A glutamate on a helix, with a tryptophan on either side of it in the sequence, marks this site on a hemerythrin-like domain-containing protein from Gammaproteobacteria. The binder is a nanobody of 113 residues.

Target sequence: MTDMTATLRLQHYNLPAMDRAHHHFTALLGALPMVSATALPCLLNSLILNAREHFDQEERFMQVTGYPGYESHRRQHQALLKMLADYQQQLQHQAGPDALTLHSQLCLWQDEHQQSWDDPLAQYLRHAHSWHPHEQVVLSVAG

Starting nanobody: DVQLQASGGGSVQAGGSLRLSCVASQNISKFSSVGWYRQVPGSQRERVALIFLGVPDYAGSVEGRFTISRDNAKNSIYLQMNNLKPEDSAVYYCRARDTREYWGQGTQVTVSS

Predicted starting complex, target first:
């Protein structure tokens, strides 16, 4: 199964940039169990940068389509970014959870975020697209 | 294995209130996500309220009327439902997630006009 589950549902909406961000985030996540303590701060910074880009794209998409769940979705994005920033600050003081703990927490976050926030967004866009003319902003996110 | 026991459902007239409870067999503080879903026969189960990463979130149809909370000392998750409407009639399921997803058996809420 390639990206079929998310991207093709949204084909819907054709969000290659979001798919690339998801794949990159997942790859960074997969590196956590094997990362050295010395490399962890760099990997965490990469996770934060990827998450910011990903969330910015999703939030613009939700704004331009008028998604009713925008505020709830944005709150969850900000909660993750704060959690990651707190971890980054803790690492500067040689504290905080180890890489395996962070990996477990982020996998749980990714699963829950997809199920509870991303899947409803995909369903909304699928229905909104079928009831609106092509010129809706939905076409601009097909990019 | 975690077991969730939901209770507190019943019949109430529109405008009334109910408080649902969900008791877990393990400390609920370990769960990254706790929440309530509901299902009407013939429809998919839908999210009603969720606490995830300490942030409560509500479906638009219940926001302002329902309040989710948890009590770690009692291993319990609550849903206070005020100003109930006939559209709120459903089986309500509690859900908790850590590495796995756990569901309660459900409790029926029936709101009559």
């Amino acid at each position: 199964m390639t990206d079929m589950t998310a991207t093709l549902r949204l084909q819907h909406y054709n969000l290659p940039a979001m798919d690339r961000a998801h794949h990159h985030f997942t790859a960074l996540l997969g590196a956590l169990p094997m990362v050295s303590a010395t490399a962890l701060p760099c990997l965490l910074n990469s996770l934060i940068l990827n998450a910011r880009e990903h969330f910015d794209q999703e939030e613009r998409f939700m704004q331009v389509t008028g998604y009713p769940g925008y505020e709830s979705h944005r709150r969850q994005h900000q909660a993750l970014l704060k959690m990651l920033a707190d971890y980054q600050q803790q690492l500067q003081h040689q504290a905080g959870p180890d890489a395996l703990t962070l990996h477990s927490q982020l996998c749980l976050w990714q699963d829950e975020h997809q199920q509870s926030w991303d899947d409803p967004l995909a369903q909304y866009l699928r229905h909104a697209h079928s009831w609106h003319p092509h010129e809706q902003v939905v076409l601009s996110v097909a990019g | 294995d975690v077991q969730l026991q939901a209770s507190g459902g019943g019949s109430v007239q529109a405008g009334g209130s109910l408080r649902l409870s969900c008791v877990a067999s393990q400390n609920i503080s370990k769960f990254s996500s706790v929440g309530w879903y509901r299902q009407v026969p013939g429809s998919q189960r839908e999210r009603v309220a969720l606490i995830f990463l300490g942030v409560p979130d509500y479906a638009g149809s219940v926001e302002g009327r329902f309040t989710i909370s948890r009590d770690n000392a009692k291993n319990s998750i609550y849903l206070q439902m005020n100003n109930l409407k006939p559209e709120d009639s459903a089986v309500y399921y509690c859900r908790a997630r850590d590495t796995r997803e756990y569901w309660g058996q459900g409790t029926q809420v029936t709101v009559s006009s």

Residues are numbered sequentially along each chain, without an antibody numbering scheme. Every structure here is modelled, and every effect on binding is a computed judgement of that model, never a measurement.

At the start, the nanobody's CDR2 loop lies against the target's Trp109 and Trp117, while CDR3 faces the target's Asp111 and Glu112. Each trial makes substitutions in the incumbent, the best nanobody so far, and is compared with it.

Problem 1. What happens on changing phenylalanine 52 to tyrosine in CDR2?

Solution. The variant is predicted to bind more weakly. Phe52 packs against the target's Trp109, Glu112 and Trp117, whereas the tyrosine version cannot be placed with confidence. The added hydroxyl may be poorly accommodated, but no reliable structure confirms this. The starting design remains the incumbent.

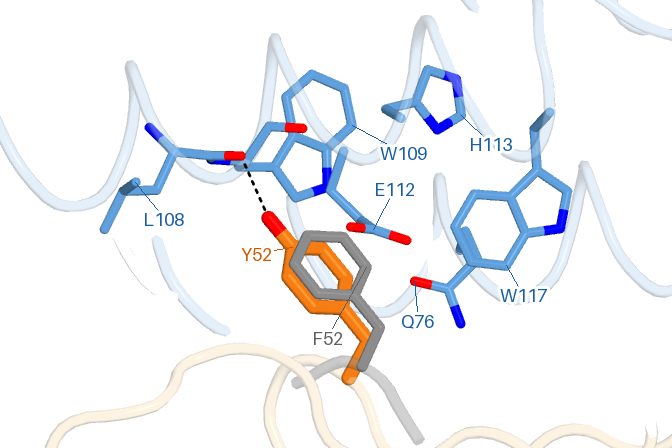
Phenylalanine 52 to tyrosine, with the old side chain gray, the new one orange and target residues, including Trp109, Glu112 and Trp117, blue. Each close-up shows one of several predicted models, with close polar atoms joined by dashes; the description keeps to bonds found in a majority of the models.

Problem 2. What follows from aspartate 57 to glycine in CDR2, with threonine 99 to arginine in CDR3?

Solution. The pair is predicted to bind more tightly and becomes the incumbent. Asp57 hydrogen-bonds to the target's Ser72, forms a salt bridge with Arg75 and packs on Trp117; glycine only grazes Ser72 and Trp117. Position 99 trades a faint touch on the target's Leu108 for one on Ser104. Elsewhere, the nanobody's Tyr37 gains a hydrogen bond to Ser116, and its Arg47 replaces Leu50 and Phe52 against Trp117. Glycine may let the interface resettle, though neither substitution is tested alone.

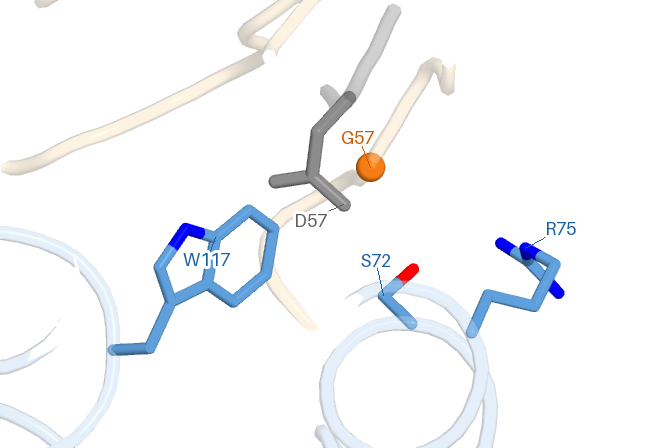
Aspartate 57 to glycine, beside the target's Ser72, Arg75 and Trp117.

Problem 3. How does the design fare with leucine 53 to isoleucine and glycine 57 to leucine, both in CDR2?

Solution. Weaker binding is predicted, so neither is kept. Ile53 retains leucine's packing on the target's Ala79 but loses Trp109. Leu57 now packs on the target's Ser116 and Trp117, while the nanobody's Arg47 leaves Trp117 and its Ser33 and Tyr37 lose hydrogen bonds. The new bulk may displace more useful contacts than it supplies.

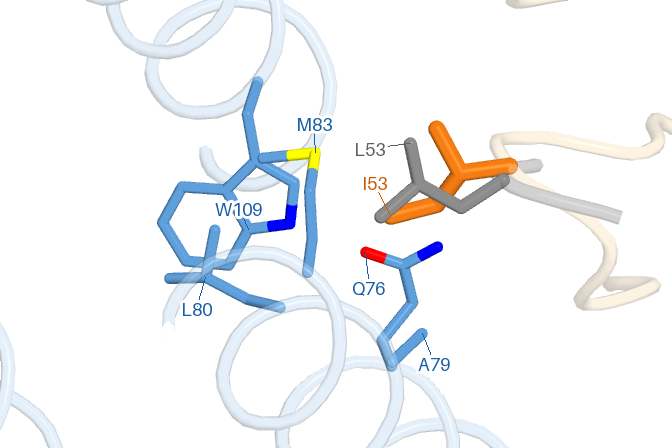
Leucine 53 to isoleucine, with the target's Ala79, Leu80, Met83 and Trp109.

Problem 4. What is the effect of arginine 95 to tyrosine in CDR3?

Solution. This design is expected to bind more weakly and is set aside. Arg95 forms a salt bridge with the target's Glu112 and a hydrogen bond to Gln115. Tyrosine packs on Glu112 and hydrogen-bonds to it, but misses Gln115. A neutral hydroxyl appears to be a poor replacement for a positive charge beside this carboxylate.

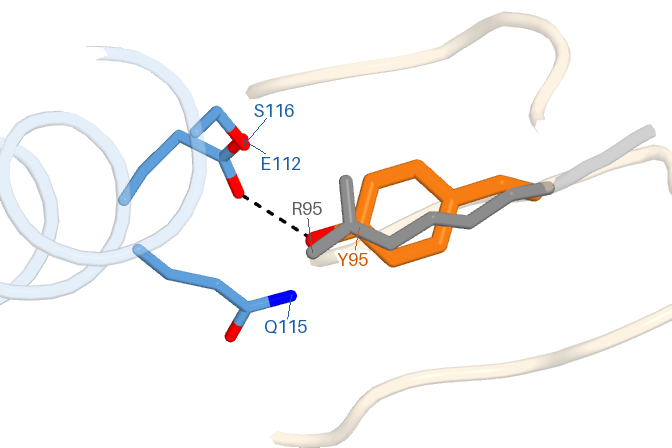
Arginine 95 to tyrosine, near the target's Glu112, Gln115 and Ser116.

Problem 5. What comes of leucine 50 to arginine together with tyrosine 58 to aspartate in CDR2?

Solution. The variant is predicted to bind far more weakly, and the incumbent stands. Leu50 brushes the target's Glu112 and Ser116, and the backbone of Tyr58 hydrogen-bonds to the target's Ser72. With both replaced, no dependable binding arrangement emerges. Either new charge could be responsible.

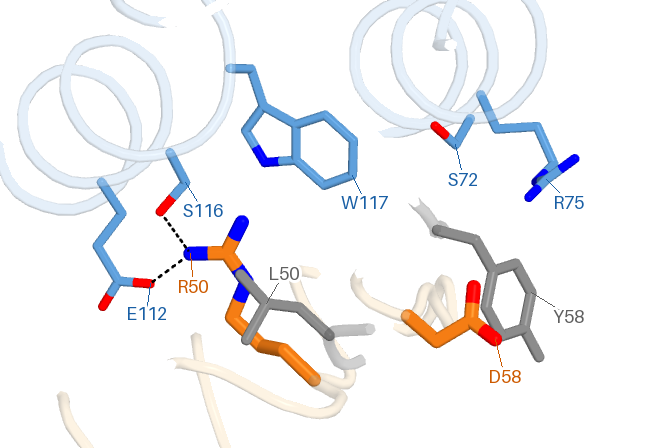
Leucine 50 to arginine and tyrosine 58 to aspartate, with the target's Ser72, Arg75, Glu112, Ser116 and Trp117.

Problem 6. How does arginine 97 to leucine, in CDR3, affect binding?

Solution. Predicted binding is far weaker, so arginine stays. Arg97 forms salt bridges with the target's Asp111 and Glu112, while leucine scarcely reaches Glu112. Since this substitution comes alone, the loss belongs to position 97, most likely because a hydrocarbon side chain cannot compensate the adjacent negative charges.

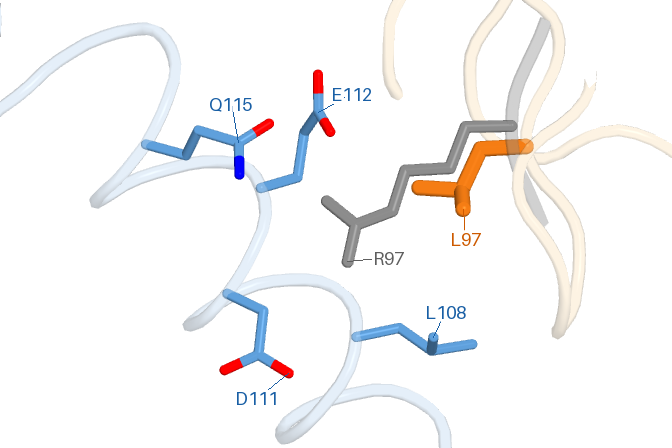
Arginine 97 to leucine, facing the target's Leu108, Asp111, Glu112 and Gln115.

Problem 7. What results from phenylalanine 52 to tryptophan in CDR2, plus arginine 95 to lysine in CDR3?

Solution. The pair is predicted to bind about as tightly as the incumbent, which keeps its place. Trp52 still packs on the target's Trp109 but exchanges Gln76 and Glu112 for Ala79 and Leu80, and the nanobody's Leu53 shifts from Ala79 and Trp109 to Met83. Lys95 preserves the salt bridge to the target's Glu112 without the bond to Gln115. Both substitutions may be tolerable, or their effects may cancel.

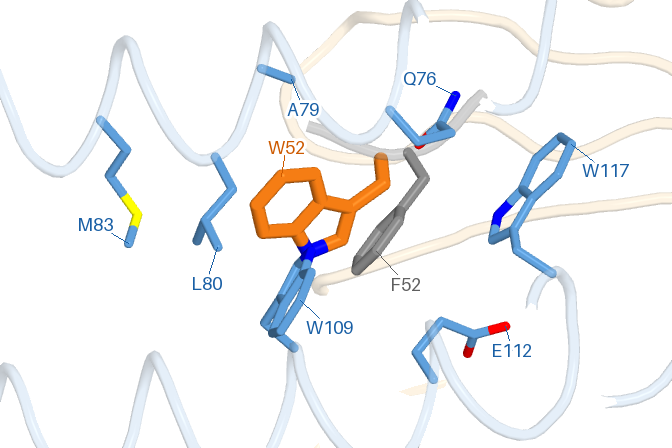
Phenylalanine 52 to tryptophan, among the target's Gln76, Ala79, Leu80, Trp109 and Glu112.

Problem 8. What happens with serine 33 to phenylalanine in CDR1 and tyrosine 58 to threonine in CDR2?

Solution. Together they are predicted to bind more weakly and are dropped. Ser33 both packs on and hydrogen-bonds to the target's Glu112; phenylalanine can only pack. Position 58 loses its backbone hydrogen bond to the target's Ser72, and the nanobody's Glu63 loses its own bond to that serine. Renewed packing by Leu50 and Phe52 on the target's Trp117 apparently does not repay these losses.

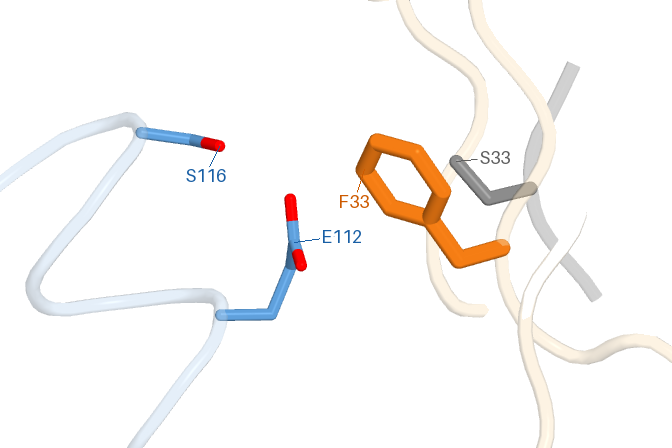
Serine 33 to phenylalanine, beside the target's Glu112 and Ser116.

Problem 9. Within CDR2, what is the effect of phenylalanine 52 to histidine with glycine 57 to threonine?

Solution. Far weaker binding is predicted, leaving the incumbent unchanged. Phe52 rests on the target's Gln76, Trp109 and Glu112, and Gly57 lies close to Ser72 and Trp117. The variant has no reliable placement, so the contacts cannot tell us which substitution matters.

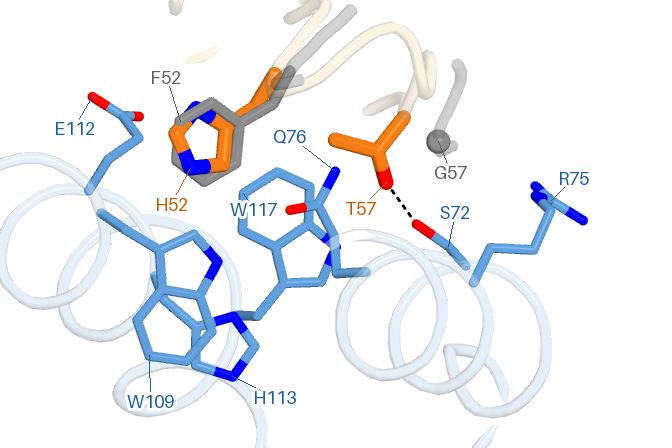
Phenylalanine 52 to histidine and glycine 57 to threonine, with the target's Ser72, Gln76, Trp109, Glu112 and Trp117.

Problem 10. What follows from phenylalanine 52 to arginine in CDR2 and aspartate 98 to isoleucine in CDR3?

Solution. This variant is expected to bind far more weakly and is discarded. Asp98 only skims the target's Leu108, whereas Phe52 packs against Trp109 and its surroundings. A long, charged side chain may fit badly at 52, but the modelled complex is too uncertain to show this or to clear isoleucine.

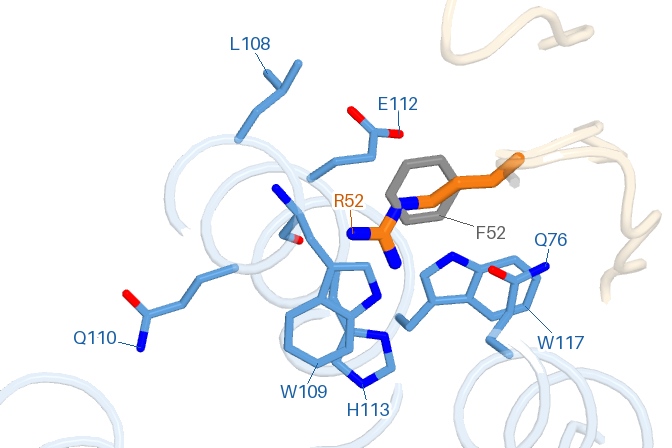
Phenylalanine 52 to arginine, with the variant laid onto the earlier design's pose near the target's Gln76, Trp109 and Glu112.

Problem 11. How do leucine 50 to serine and proline 56 to methionine, both in CDR2, change matters?

Solution. The design is predicted to bind more weakly, so the incumbent holds. Both positions touch the target only lightly: 50 moves from Glu112 and Ser116 to Ser116 and Trp117, and 56 from Arg75 to Ser72. Their neighbours lose more. The nanobody's Val55 and Tyr58 give up backbone hydrogen bonds to Gln76 and Ser72, and its Leu53 leaves Ala79, which suggests a change in loop shape.

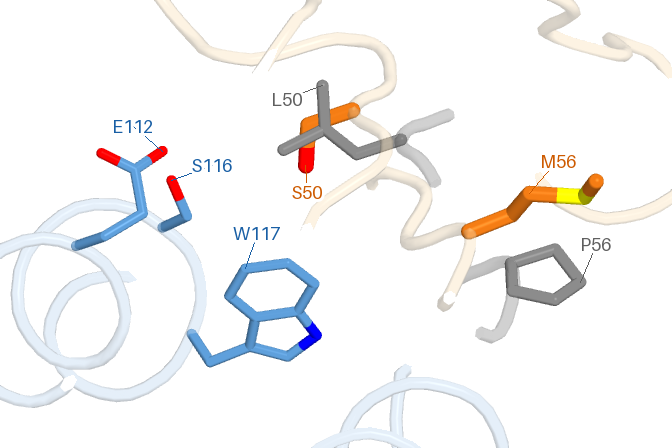
Leucine 50 to serine and proline 56 to methionine, with the target's Glu112, Ser116 and Trp117.

Problem 12. What comes of leucine 50 to proline with phenylalanine 52 to glutamine in CDR2?

Solution. Tighter binding is predicted, and this becomes the incumbent. Pro50 brushes the target's Glu112 and Ser116 as leucine did. Gln52 keeps phenylalanine's packing partners, adds the target's Trp117 and hydrogen-bonds to the backbone of Trp109, while its own backbone bonds to Gln76. The nanobody's Leu53 gains Leu80 and Met83 and its Ser32 gains Leu108, although its Tyr37 and Arg47 lose hydrogen bonds to Ser116 and Arg47 leaves Trp117. The loop seems to seat better, with credit belonging to the pair.

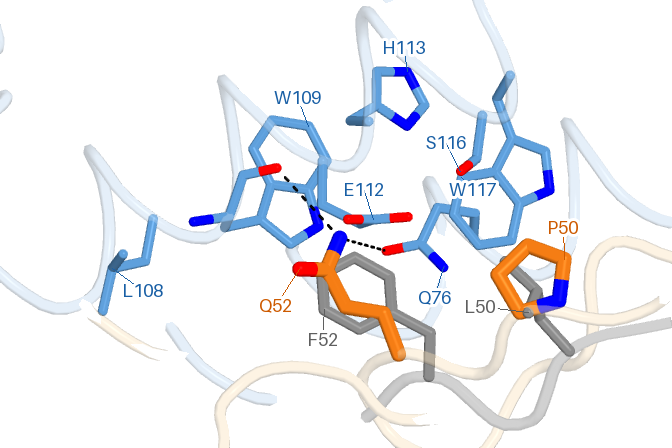
Phenylalanine 52 to glutamine and leucine 50 to proline, with the target's Gln76, Trp109, Glu112, Ser116 and Trp117.

Problem 13. What does glycine 57 to leucine do by itself in this CDR2?

Solution. The variant is predicted to bind far more weakly, and glycine is retained. Gly57 lightly touches the target's Ser72 and Trp117; with leucine, the complex is no longer confidently modelled. As trials 3 and 9 also suggest, this position may have little room, or may need glycine's backbone flexibility.

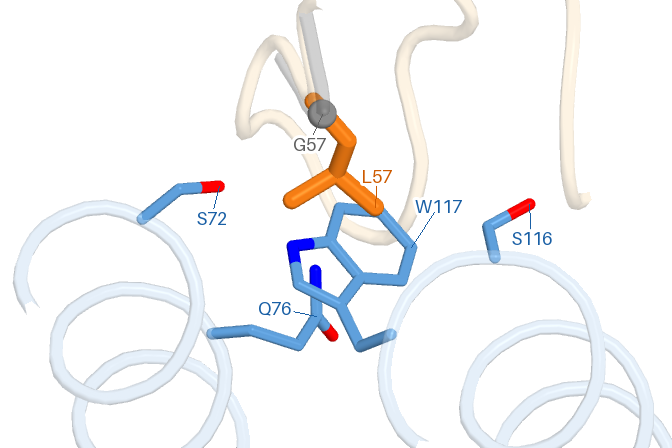
Glycine 57 to leucine, with the variant laid onto the earlier design's pose near the target's Ser72, Ser116 and Trp117.

Problem 14. What is the effect of proline 50 to isoleucine in CDR2?

Solution. The new design is predicted to bind more tightly and takes over as incumbent. Direct contacts do not explain this, since both residues merely graze the target's Glu112 and Ser116. The nanobody's Arg47 regains Trp117 and its hydrogen bond to the Ser116 backbone, and its Val55 packs on Ala79. Meanwhile Gln52 loses Trp117 and the hydrogen bonds from trial 12, so those are evidently dispensable. Isoleucine suits extended strands and may act by supporting its neighbours.

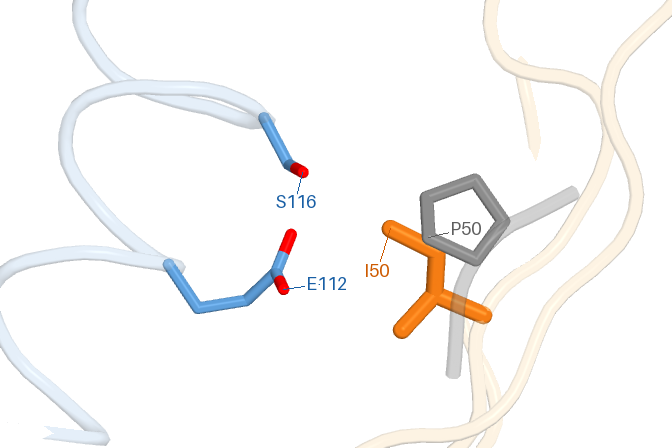
Proline 50 to isoleucine, beside the target's Glu112 and Ser116.

Problem 15. What happens with leucine 53 to serine in CDR2 and arginine 99 to lysine in CDR3?

Solution. Predicted binding is weaker, and neither is adopted. Leu53 covers a hydrophobic patch of the target's Ala79, Leu80, Met83 and Trp109, where serine makes no lasting contact. The nanobody's Gln52 also loses Trp109, and its Ser32 loses Leu108. Position 99 gives up only a faint touch on the target's Ser104, so the uncovered patch is the likelier cause.

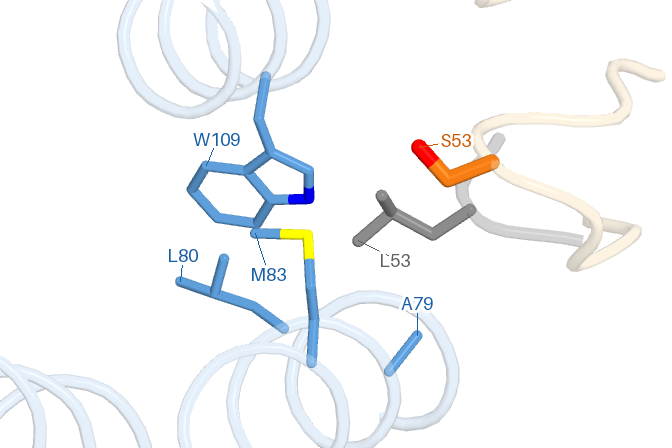
Leucine 53 to serine, facing the target's Ala79, Leu80, Met83 and Trp109.

Problem 16. What results from arginine 95 to serine and arginine 99 to serine in CDR3?

Solution. The pair is expected to bind more weakly, so both arginines stay. Ser95 holds no steady contact, forfeiting the salt bridge to the target's Glu112 and the hydrogen bond to Gln115. Ser99 still brushes the target's Leu108, though not Ser104. Trial 4 points to position 95, but the lost charge at 99 may contribute.

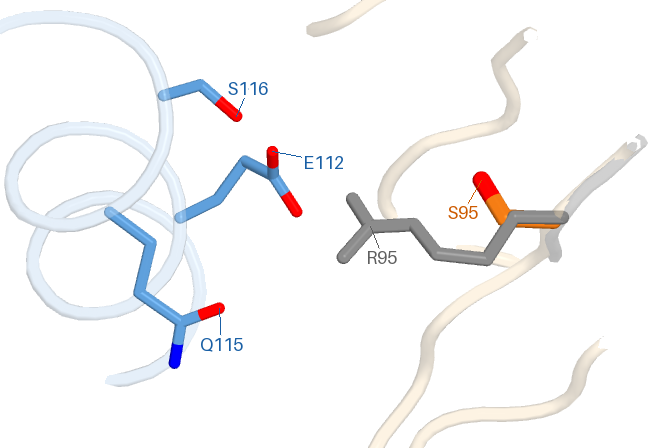
Arginine 95 to serine, near the target's Glu112, Gln115 and Ser116.

Problem 17. How does the design fare with leucine 53 to valine in CDR2 and arginine 99 to valine in CDR3?

Solution. It is predicted to bind more weakly, and the incumbent remains. Val53 only grazes the target's Met83 and Trp109 and loses Ala79 and Leu80, while Val99 keeps a light touch on Leu108. Valine is hydrophobic but shorter, and like isoleucine it branches near the backbone. Leucine's shape therefore seems to matter, although position 53 is never changed alone.

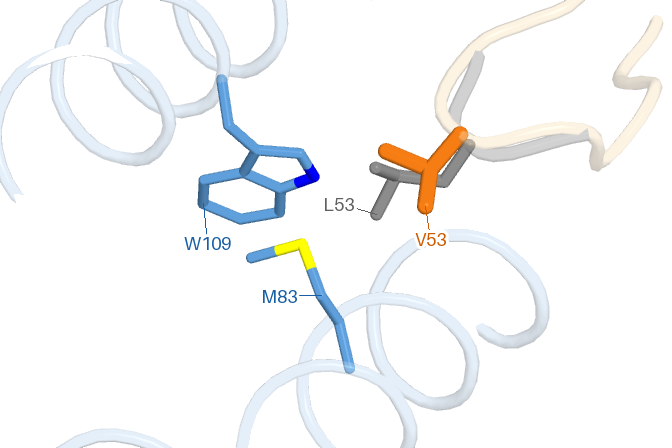
Leucine 53 to valine, with the old binder laid onto the new pose beside the target's Met83 and Trp109.

The best design is that of trial 14, which has a confidently modelled interface and is predicted to bind far more tightly than the start. It carries leucine 50 to isoleucine, phenylalanine 52 to glutamine, aspartate 57 to glycine and threonine 99 to arginine.

Final nanobody: DVQLQASGGGSVQAGGSLRLSCVASQNISKFSSVGWYRQVPGSQRERVAIIQLGVPGYAGSVEGRFTISRDNAKNSIYLQMNNLKPEDSAVYYCRARDRREYWGQGTQVTVSS

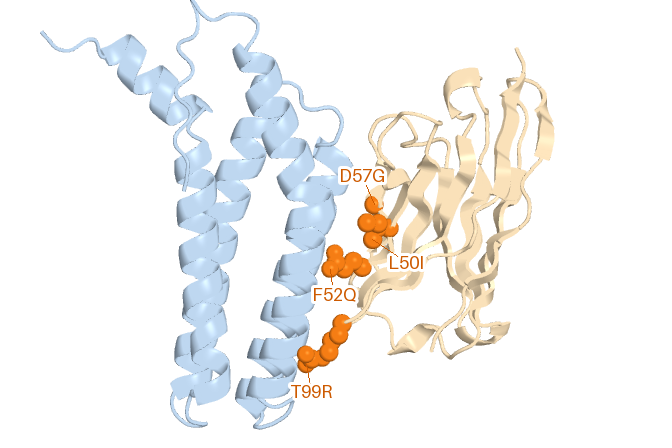
The whole final complex, with the target pale blue, the binder pale orange and side chains that differ from the start as orange spheres.

Against the target's Asp111 and Glu112, the predictions favor positive charge: arginine at nanobody position 97 and arginine, or possibly lysine, at 95, with Ser33 adding a hydrogen bond. Against the target's Ala79, Leu80, Met83 and Trp109, they favor leucine at 53, with glutamine at 52 packing on Trp109 and Glu112. Isoleucine at 50 and glycine at 57 are preferred despite their slight contact, perhaps because they let other residues settle. In the final model, the nanobody's Arg47 holds the target's Ser116 and Trp117, and its Glu63 holds Ser72 and Arg75, though neither is varied.

The predictions argue against neutral residues at 95 or 97, bulk at 57 and tyrosine at 52. Less certainly, because the evidence comes from paired substitutions, they also disfavor histidine or arginine at 52, serine or arginine at 50, phenylalanine at 33, replacing Pro56 or Tyr58, and short or β-branched side chains at 53.